Replacements in a nanobody against a Halostella universal stress protein

The target was a universal stress protein from Halostella: MLYLVGTDSVHTSADICDYLESRLDGDDVVGIAVVESGGGTAERDRREALNVLRVRLSAVATVGTAVRNGTVAEELREAIAERDADELVVCSRRGGPGANLGPGGSVGDLIADPPLPVTVVPRSP

The starting nanobody, numbered sequentially along its chain, was: EVQLVESGGGLVQAGESLRLSCAASGSIAGFNMLGWYRQPPGKQREGVAAIFSDGHIYYAESVKGRFAISKANAKNTVYLQMNSLRPEDTAVYYCKVRLNGVKYWGQGTQVTVSS

The predicted pose of the binder on its target:
């Protein structure tokens, strides 16, 4: 199976890894982190998030990563189609006003009308 | 339960055009995603073009401006218009439909572009 992982931070990546580590057995993982705006600091933060996936999951999967520029939902749709992903894995925000997975949010639109199976991992505080 | 049959492949010279068709045995109106994939010789299958249920359209960077995906729901058919073909476009082309959460693949049609 090819899992497409959307992440934006080290903490998001760690939560996703905690979920996936025991569920992978020779699967393929493509980690995607999207820069919507900002300079080199945003890109560096995204590369750090993706490095967590590479470090944690490479023992149980083949891991590729990419930083993409654009809107999160559009870039995830493109990656899903480009790679023929089997499943999208993303993380939710827990307990905060920014836990926006409903209609109208960028990622929320993918979850509301998903082109493939979507797993939403609960975020740790 | 849905069968997909591709047609329109063949041997052409560089710069020529082909139109691929994918006929579905049942309605595709409720699709999640429709697409064309290709497997070049000795390489893994890669995405070429896709239509999402919300109307978003994807094209691989290597085919943008040359290929156009479309559908005709009344005919349960997905098309790929391939213009300005290059030897690098040589591959087996597969139709894919995700419908009600289930993936369906066609058997593939060979496209060969000679220089």
């Amino acid at each position: 199976m090819l899992y497409l992982v959307g992440t934006d931070s080290v903490h998001t990546s760690a939560d996703i890894c905690d979920y996936l580590e025991s569920r992978l057995d020779g699967d393929d993982v493509v980690g995607i982190a999207v820069v919507e705006s900002g300079g080199g600091t945003a890109e560096r933060d995204r590369r750090e998030a993706l490095n967590v996936l590479r470090v944690r999951l490479s023992a149980v999967a083949t891991v590729g990563t990419a930083v993409r520029n654009g809107t999160v939902a559009e870039e995830l749709r493109e990656a899903i189609a480009e790679r023929d992903a089997d499943e999208l894995v993303v993380c939710s925000r827990r307990g905060g006003p920014g836990a926006n997975l409903g209609p109208g949010g960028s990622v929320g639109d993918l979850i509301a009308d998903p082109p493939l199976p979507v797993t939403v991992v609960p975020r740790s505080p | 339960e849905v069968q997909l049959v591709e047609s329109g492949g063949g041997l052409v010279q560089a710069g020529e055009s082909l139109r691929l068709s994918c006929a579905a045995s049942g309605s595709i109106a409720g699709f999640n995603m429709l697409g064309w994939y290709r497997q070049p010789p000795g390489k893994q299958r890669e995405g070429v073009a896709a239509i999402f249920s919300d109307g978003h359209i994807y094209y691989a960077e290597s085919v943008k401006g040359r290929f156009a995906i479309s559908k005709a729901n009344a005919k349960n058919t997905v098309y790929l218009q391939m213009n300005s073909l290059r030897p690098e476009d040589t591959a087996v082309y597969y139709c894919k439909v995700r419908l009600n959460g289930v993936k369906y693949w066609g058997q593939g049609t060979q496209v060969t572009v000679s220089s």

All structures and binding effects here were computed rather than measured, and they may be mistaken.

The first mutant, K103R, ranked lower than the starting sequence. In the nanobody's CDR3, K103 had formed salt bridges with target D84 and D86, whereas the arginine mutant could not be placed reliably. The charge was unchanged, so the shape or reach of lysine may have suited these carboxylates better than a broad guanidinium group.

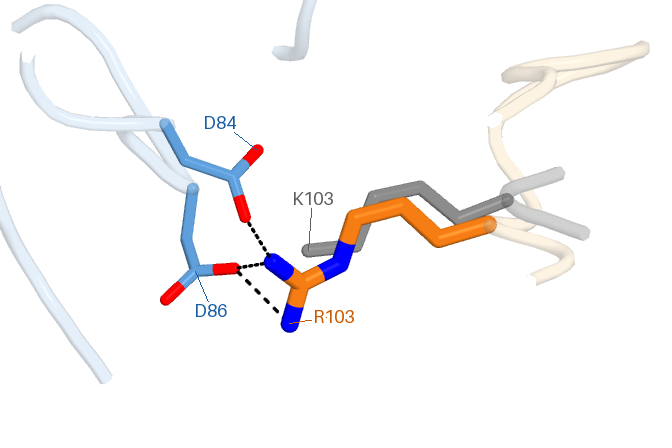
K103R beside target D84 and D86, with the old side chain in gray, the new one in orange and target residues in blue. In every panel, a dashed line is a polar contact in that particular model; only those that persist from model to model count as bonds in the text.

F52H, in CDR2, was predicted to bind much more weakly. The phenylalanine had rested against target R77, A81 and P115, and with histidine the model found no convincing complex. Alanine, proline and the aliphatic part of arginine offer a largely nonpolar surface, which probably suited a phenyl ring better than a smaller, polar imidazole.

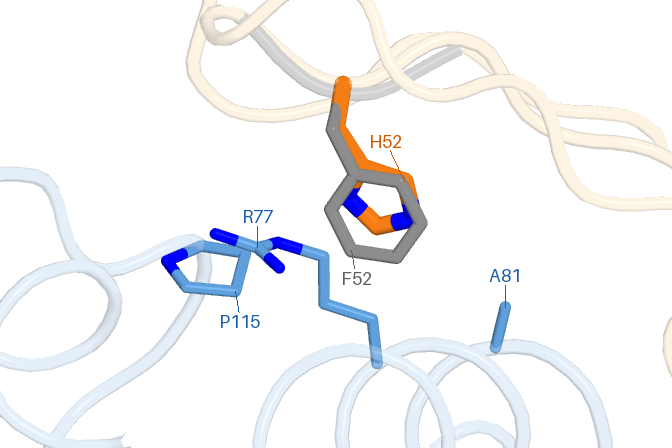
F52H superimposed on the parent pose, with target R77, A81 and P115.

The double replacement N32Y+K103Y was computed to be strongly unfavorable. N32 in CDR1 had lain against target P115, and K103 had paired with target D84 and D86. Neither tyrosine could be located with confidence. Losing a positive charge beside the aspartates was a plausible cause, although the added bulk at position 32 could also have contributed.

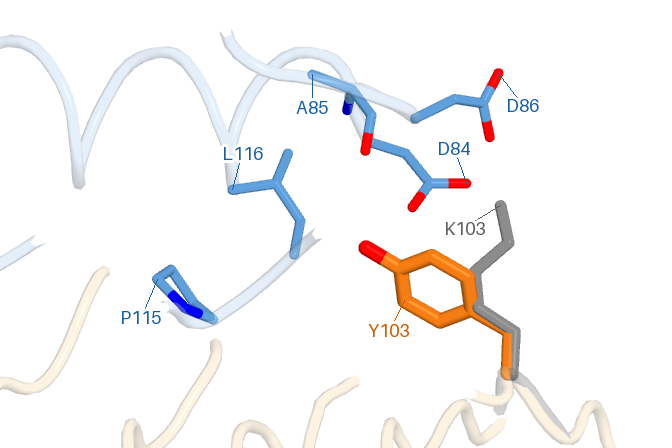
K103Y superimposed on the parent pose, with target D84, D86 and P115.

With H56Q, the nanobody was much less likely to bind, by the model. H56 in CDR2 had packed against target R77, and the mutant had no well-defined binding mode. Glutamine can still form hydrogen bonds, so the missing feature may have been a flat ring to lay against the arginine.

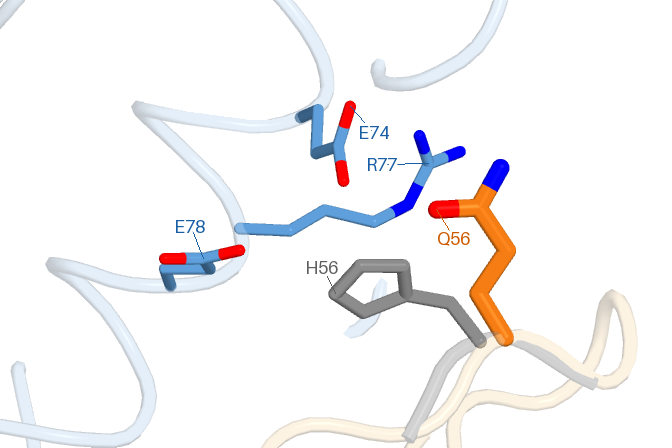
H56Q near target E74, R77 and E78.

R98Q ranked far below the parent sequence. R98 in CDR3 had donated a hydrogen bond to the backbone of target P115 and leaned on L116, but the glutamine mutant gave no dependable pose. A shorter, neutral side chain presumably lacked both the reach and the attraction to this acidic part of the target.

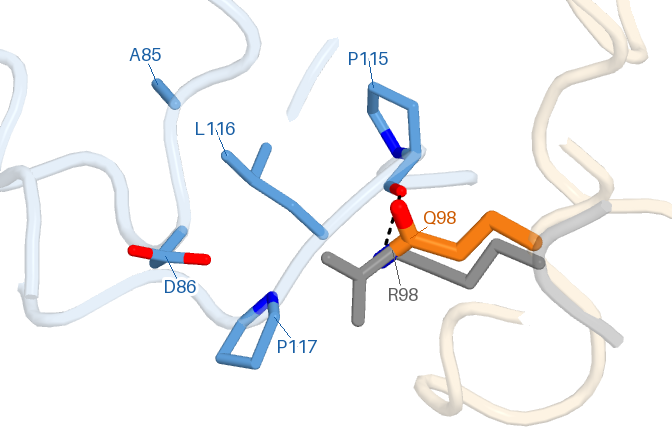
R98Q with target A85, D86, P115 and L116.

V102G was predicted to be neutral. Neither valine nor glycine made a lasting target contact from this CDR3 position. Elsewhere, nanobody R98 gained a salt bridge to target D84 and a hydrogen bond to the A85 backbone while leaving L116, and nanobody M33 lost its contact with target P115. These changes may have offset one another, and the replacement was not kept.

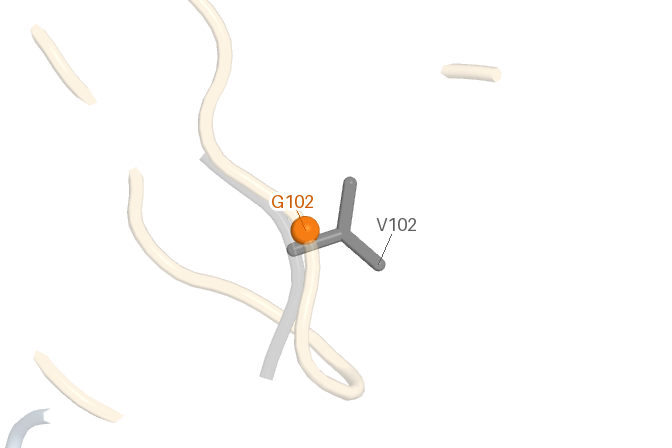
V102G, with no target residue near enough to be shown.

The model scored Y58N as strongly unfavorable. Y58 in CDR2 had lain across E78, A81 and E82 on a target helix, and without it the placement of the nanobody became uncertain. Asparagine was probably too small to cover the helical surface that the aromatic ring had spanned.

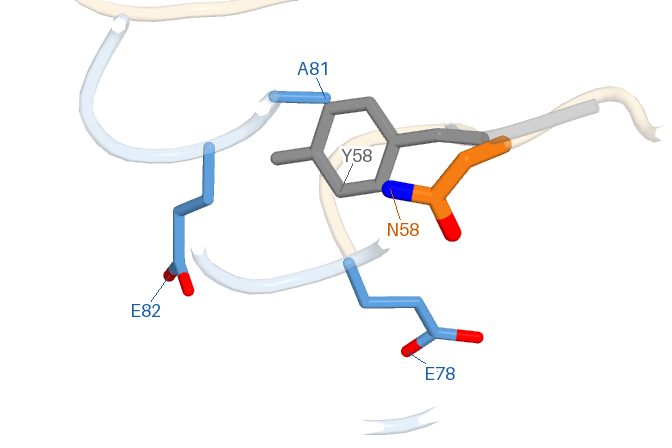
Y58N overlaid on the parent pose, beside target E78, A81 and E82.

F52L+S53D was predicted to bind far more weakly. In the parent sequence, F52 had covered target R77, A81 and P115 while S53 hydrogen-bonded to target D113; the mutant yielded no trustworthy complex. Leucine removed the aromatic face, and aspartate would have brought a negative charge next to D113. Either change could have been responsible.

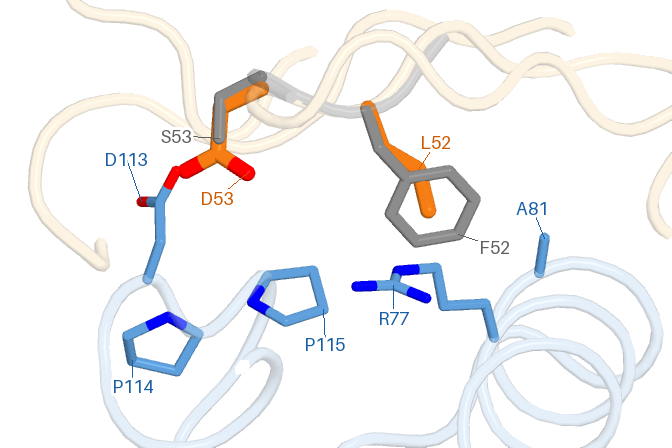
F52L+S53D overlaid on the parent pose, with target R77, A81, D113 and P115.

R98D was predicted to be highly deleterious. The arginine's contacts with target P115 and L116 gave way to a complex too uncertain to interpret. Aspartate is short and would probably have been repelled by target D84 and D86. Together with R98Q, this suggested a preference for a long, positive side chain here.

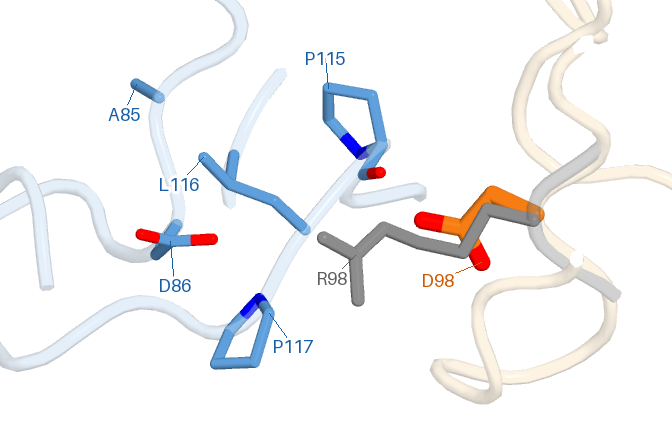
R98D placed on the parent pose, near target D86, P115 and L116.

M33I+K96H ranked higher and became the new parent sequence. I33 in CDR1 packed against target P115 as methionine had, while H96 in CDR3 made a hydrogen bond to target D84 in place of the lysine's salt bridge. The neighboring nanobody residues also adjusted. R98 left target L116 and gained a salt bridge to D84 and a hydrogen bond to the A85 backbone, and nanobody K103 added a hydrogen bond to the D84 backbone.

Histidine may have left room for these residues to settle around the acidic loop, or the less flexible isoleucine may have sat better on the proline. Neither replacement was tested alone. A similar move of R98 had also accompanied the neutral V102G, so that move by itself was an incomplete explanation.

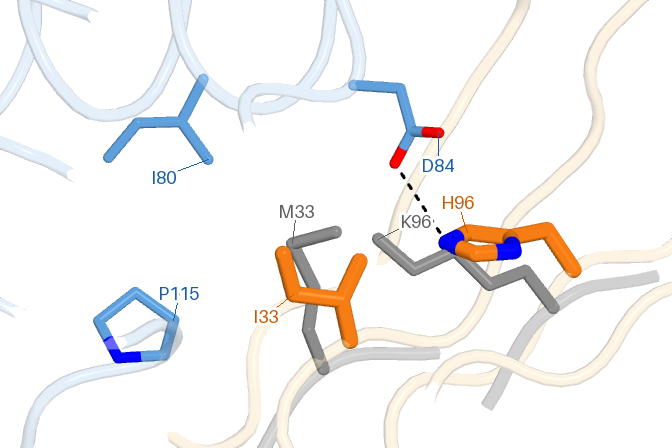
M33I+K96H with target I80, D84 and P115.

On this background, D54N was computed to be favorable and was carried forward. D54 in CDR2 had formed a salt bridge with target R77, whereas asparagine only grazed E74 and R77. The contacts alone did not explain the gain. Because target R77 lies among acidic residues, including E74 and E78, removing a negative charge may have relieved enough repulsion to outweigh the lost ion pair.

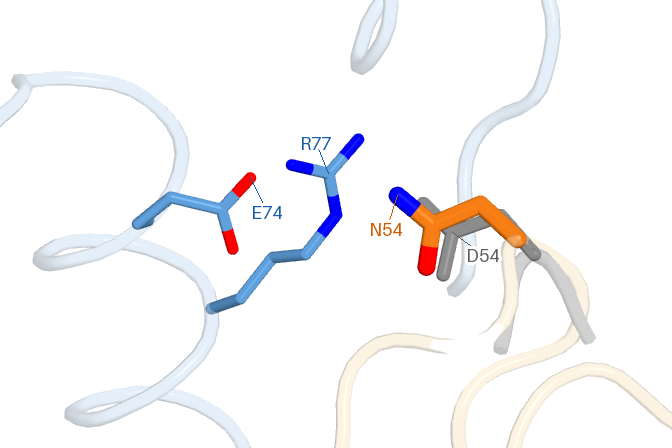
D54N beside target E74 and R77.

S53G ranked about level with the parent sequence, and serine was retained. Its hydrogen bond to target D113 disappeared, and glycine made no persistent contact in return. That bond apparently contributed little, as often happens when water can satisfy the same groups.

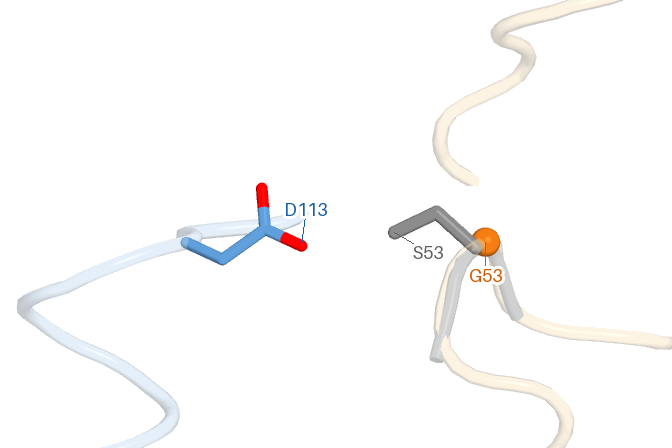
S53G next to target D113.

H56Y was predicted to bind more tightly and joined the parent sequence. By this stage, H56 was packing against target E74, R77 and E78 and hydrogen-bonding to both glutamates. Tyrosine preserved the packing and the bond to E78, though not the bond to E74. Its larger ring may have covered the helix more effectively, a reading consistent with the poor result for glutamine, which has no ring.

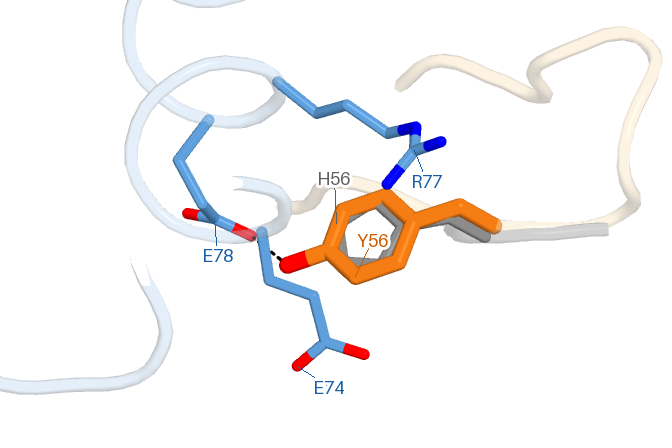
H56Y against target E74, R77 and E78.

N54E made the nanobody much less likely to bind, by the model. Asparagine had only brushed target R77, and glutamate found no stable partner. The pose shifted, and the backbone hydrogen bond between framework G47 and target E82 was lost. As with aspartate at this position, a negative charge seemed poorly suited to the acidic surroundings.

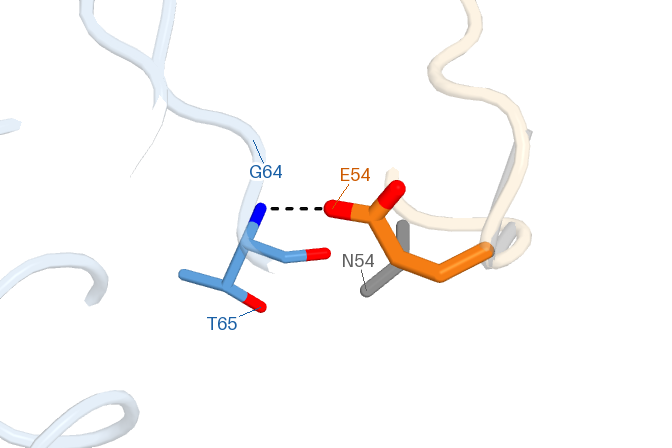
N54E with the parent nanobody overlaid on the mutant's pose, showing target G64 and T65.

Y58K ranked far lower than the parent sequence. The tyrosine's packing against target E78, A81 and E82 was removed, and no credible pose emerged. Although lysine might have been expected to pair with the glutamates, this result and Y58N both suggested that the broad ring mattered more than polarity or complementary charge.

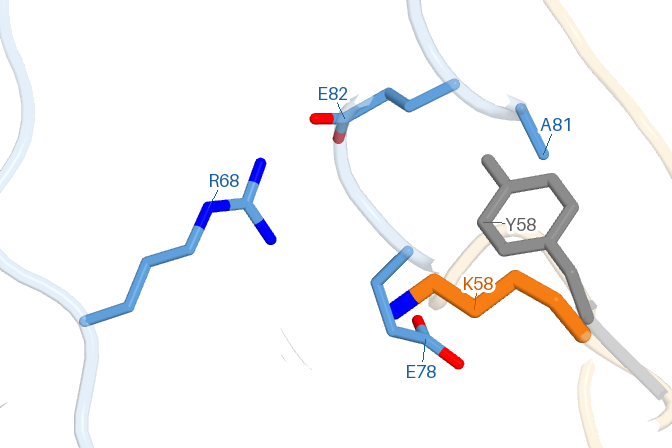
Y58K superimposed on the parent pose, with target E78, A81 and E82.

N54K was predicted to be deleterious. Where asparagine had made only glancing contact with target R77, lysine reached target D113, packed against it and formed a salt bridge. Meanwhile, nanobody K103 lost its packing against target D84. The new ion pair may not have repaid that loss and the cost of ordering a flexible side chain.

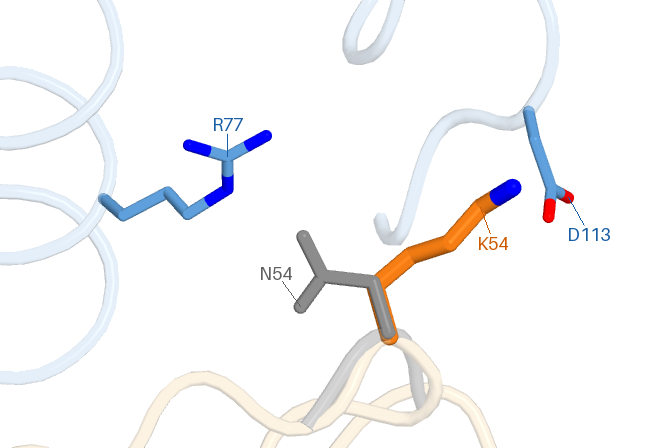
N54K with target R77 and D113.

H96K+R98M was computed to be very unfavorable. H96 had hydrogen-bonded to target D84, and R98 had engaged both the D84 carboxylate and the A85 backbone. The mutant could not be positioned with any certainty. Methionine is long but cannot supply those polar interactions, which probably mattered, although the return to lysine at position 96 could have shared the blame.

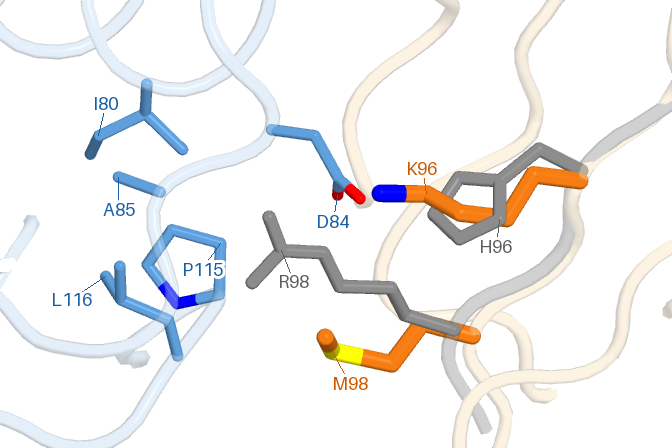
H96K+R98M placed on the parent pose, near target D84, A85 and P115.

H96K+R98W was predicted to bind much more weakly as well. The same contacts with target D84 and A85 were at stake, and again the binding mode was unresolved. Tryptophan is bulky and uncharged, and lysine at position 96 evidently did not make up for the missing arginine. The two effects could not be separated, but every mutant lacking R98 had fared badly.

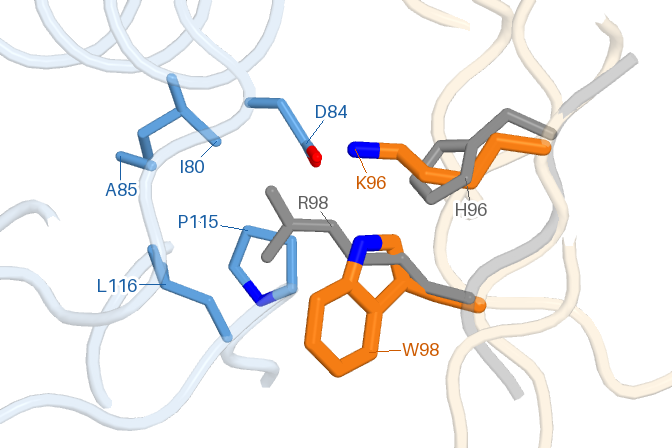
H96K+R98W placed on the parent pose, near target D84, A85 and L116.

The best design overall was M33I+D54N+H56Y+K96H, with the sequence: EVQLVESGGGLVQAGESLRLSCAASGSIAGFNILGWYRQPPGKQREGVAAIFSNGYIYYAESVKGRFAISKANAKNTVYLQMNSLRPEDTAVYYCHVRLNGVKYWGQGTQVTVSS

It ranked far higher than the starting nanobody, and its interface was predicted with moderate confidence.

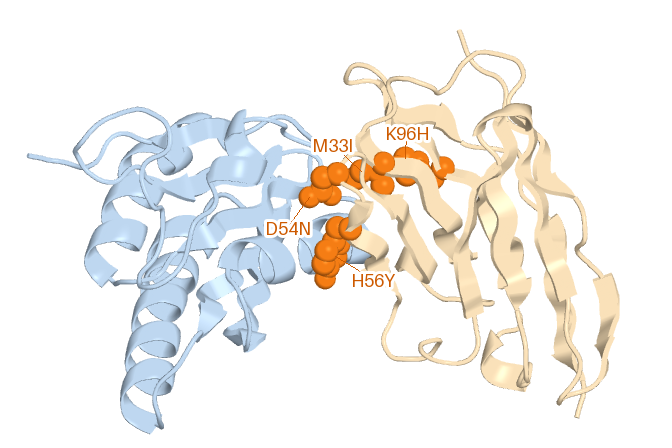
The final complex, with the target in pale blue, the nanobody in pale orange and side chains that differ from the start as orange spheres.

Taken together, the predictions favored aromatic side chains against the target helix from E74 to E82: phenylalanine at nanobody position 52 and tyrosines at 56 and 58. At the target's acidic loop, D84 to D86, they favored positive charges and hydrogen-bond donors, specifically nanobody R98 and K103. H96 beside target D84 and I33 against target P115 were favored as a pair. Framework residues Y37, G47 and W105 also contacted the target around A81, E82 and D84, but were never varied.

Nanobody position 54 did best with neutral asparagine, even though aspartate and lysine each formed a salt bridge, while positions 53 and 102 tolerated glycine. The predictions argued against acidic residues at 54 or 98, against giving up the arginine at 98 or the lysine at 103, and against exchanging the rings at 52, 56 and 58 for smaller or more flexible side chains.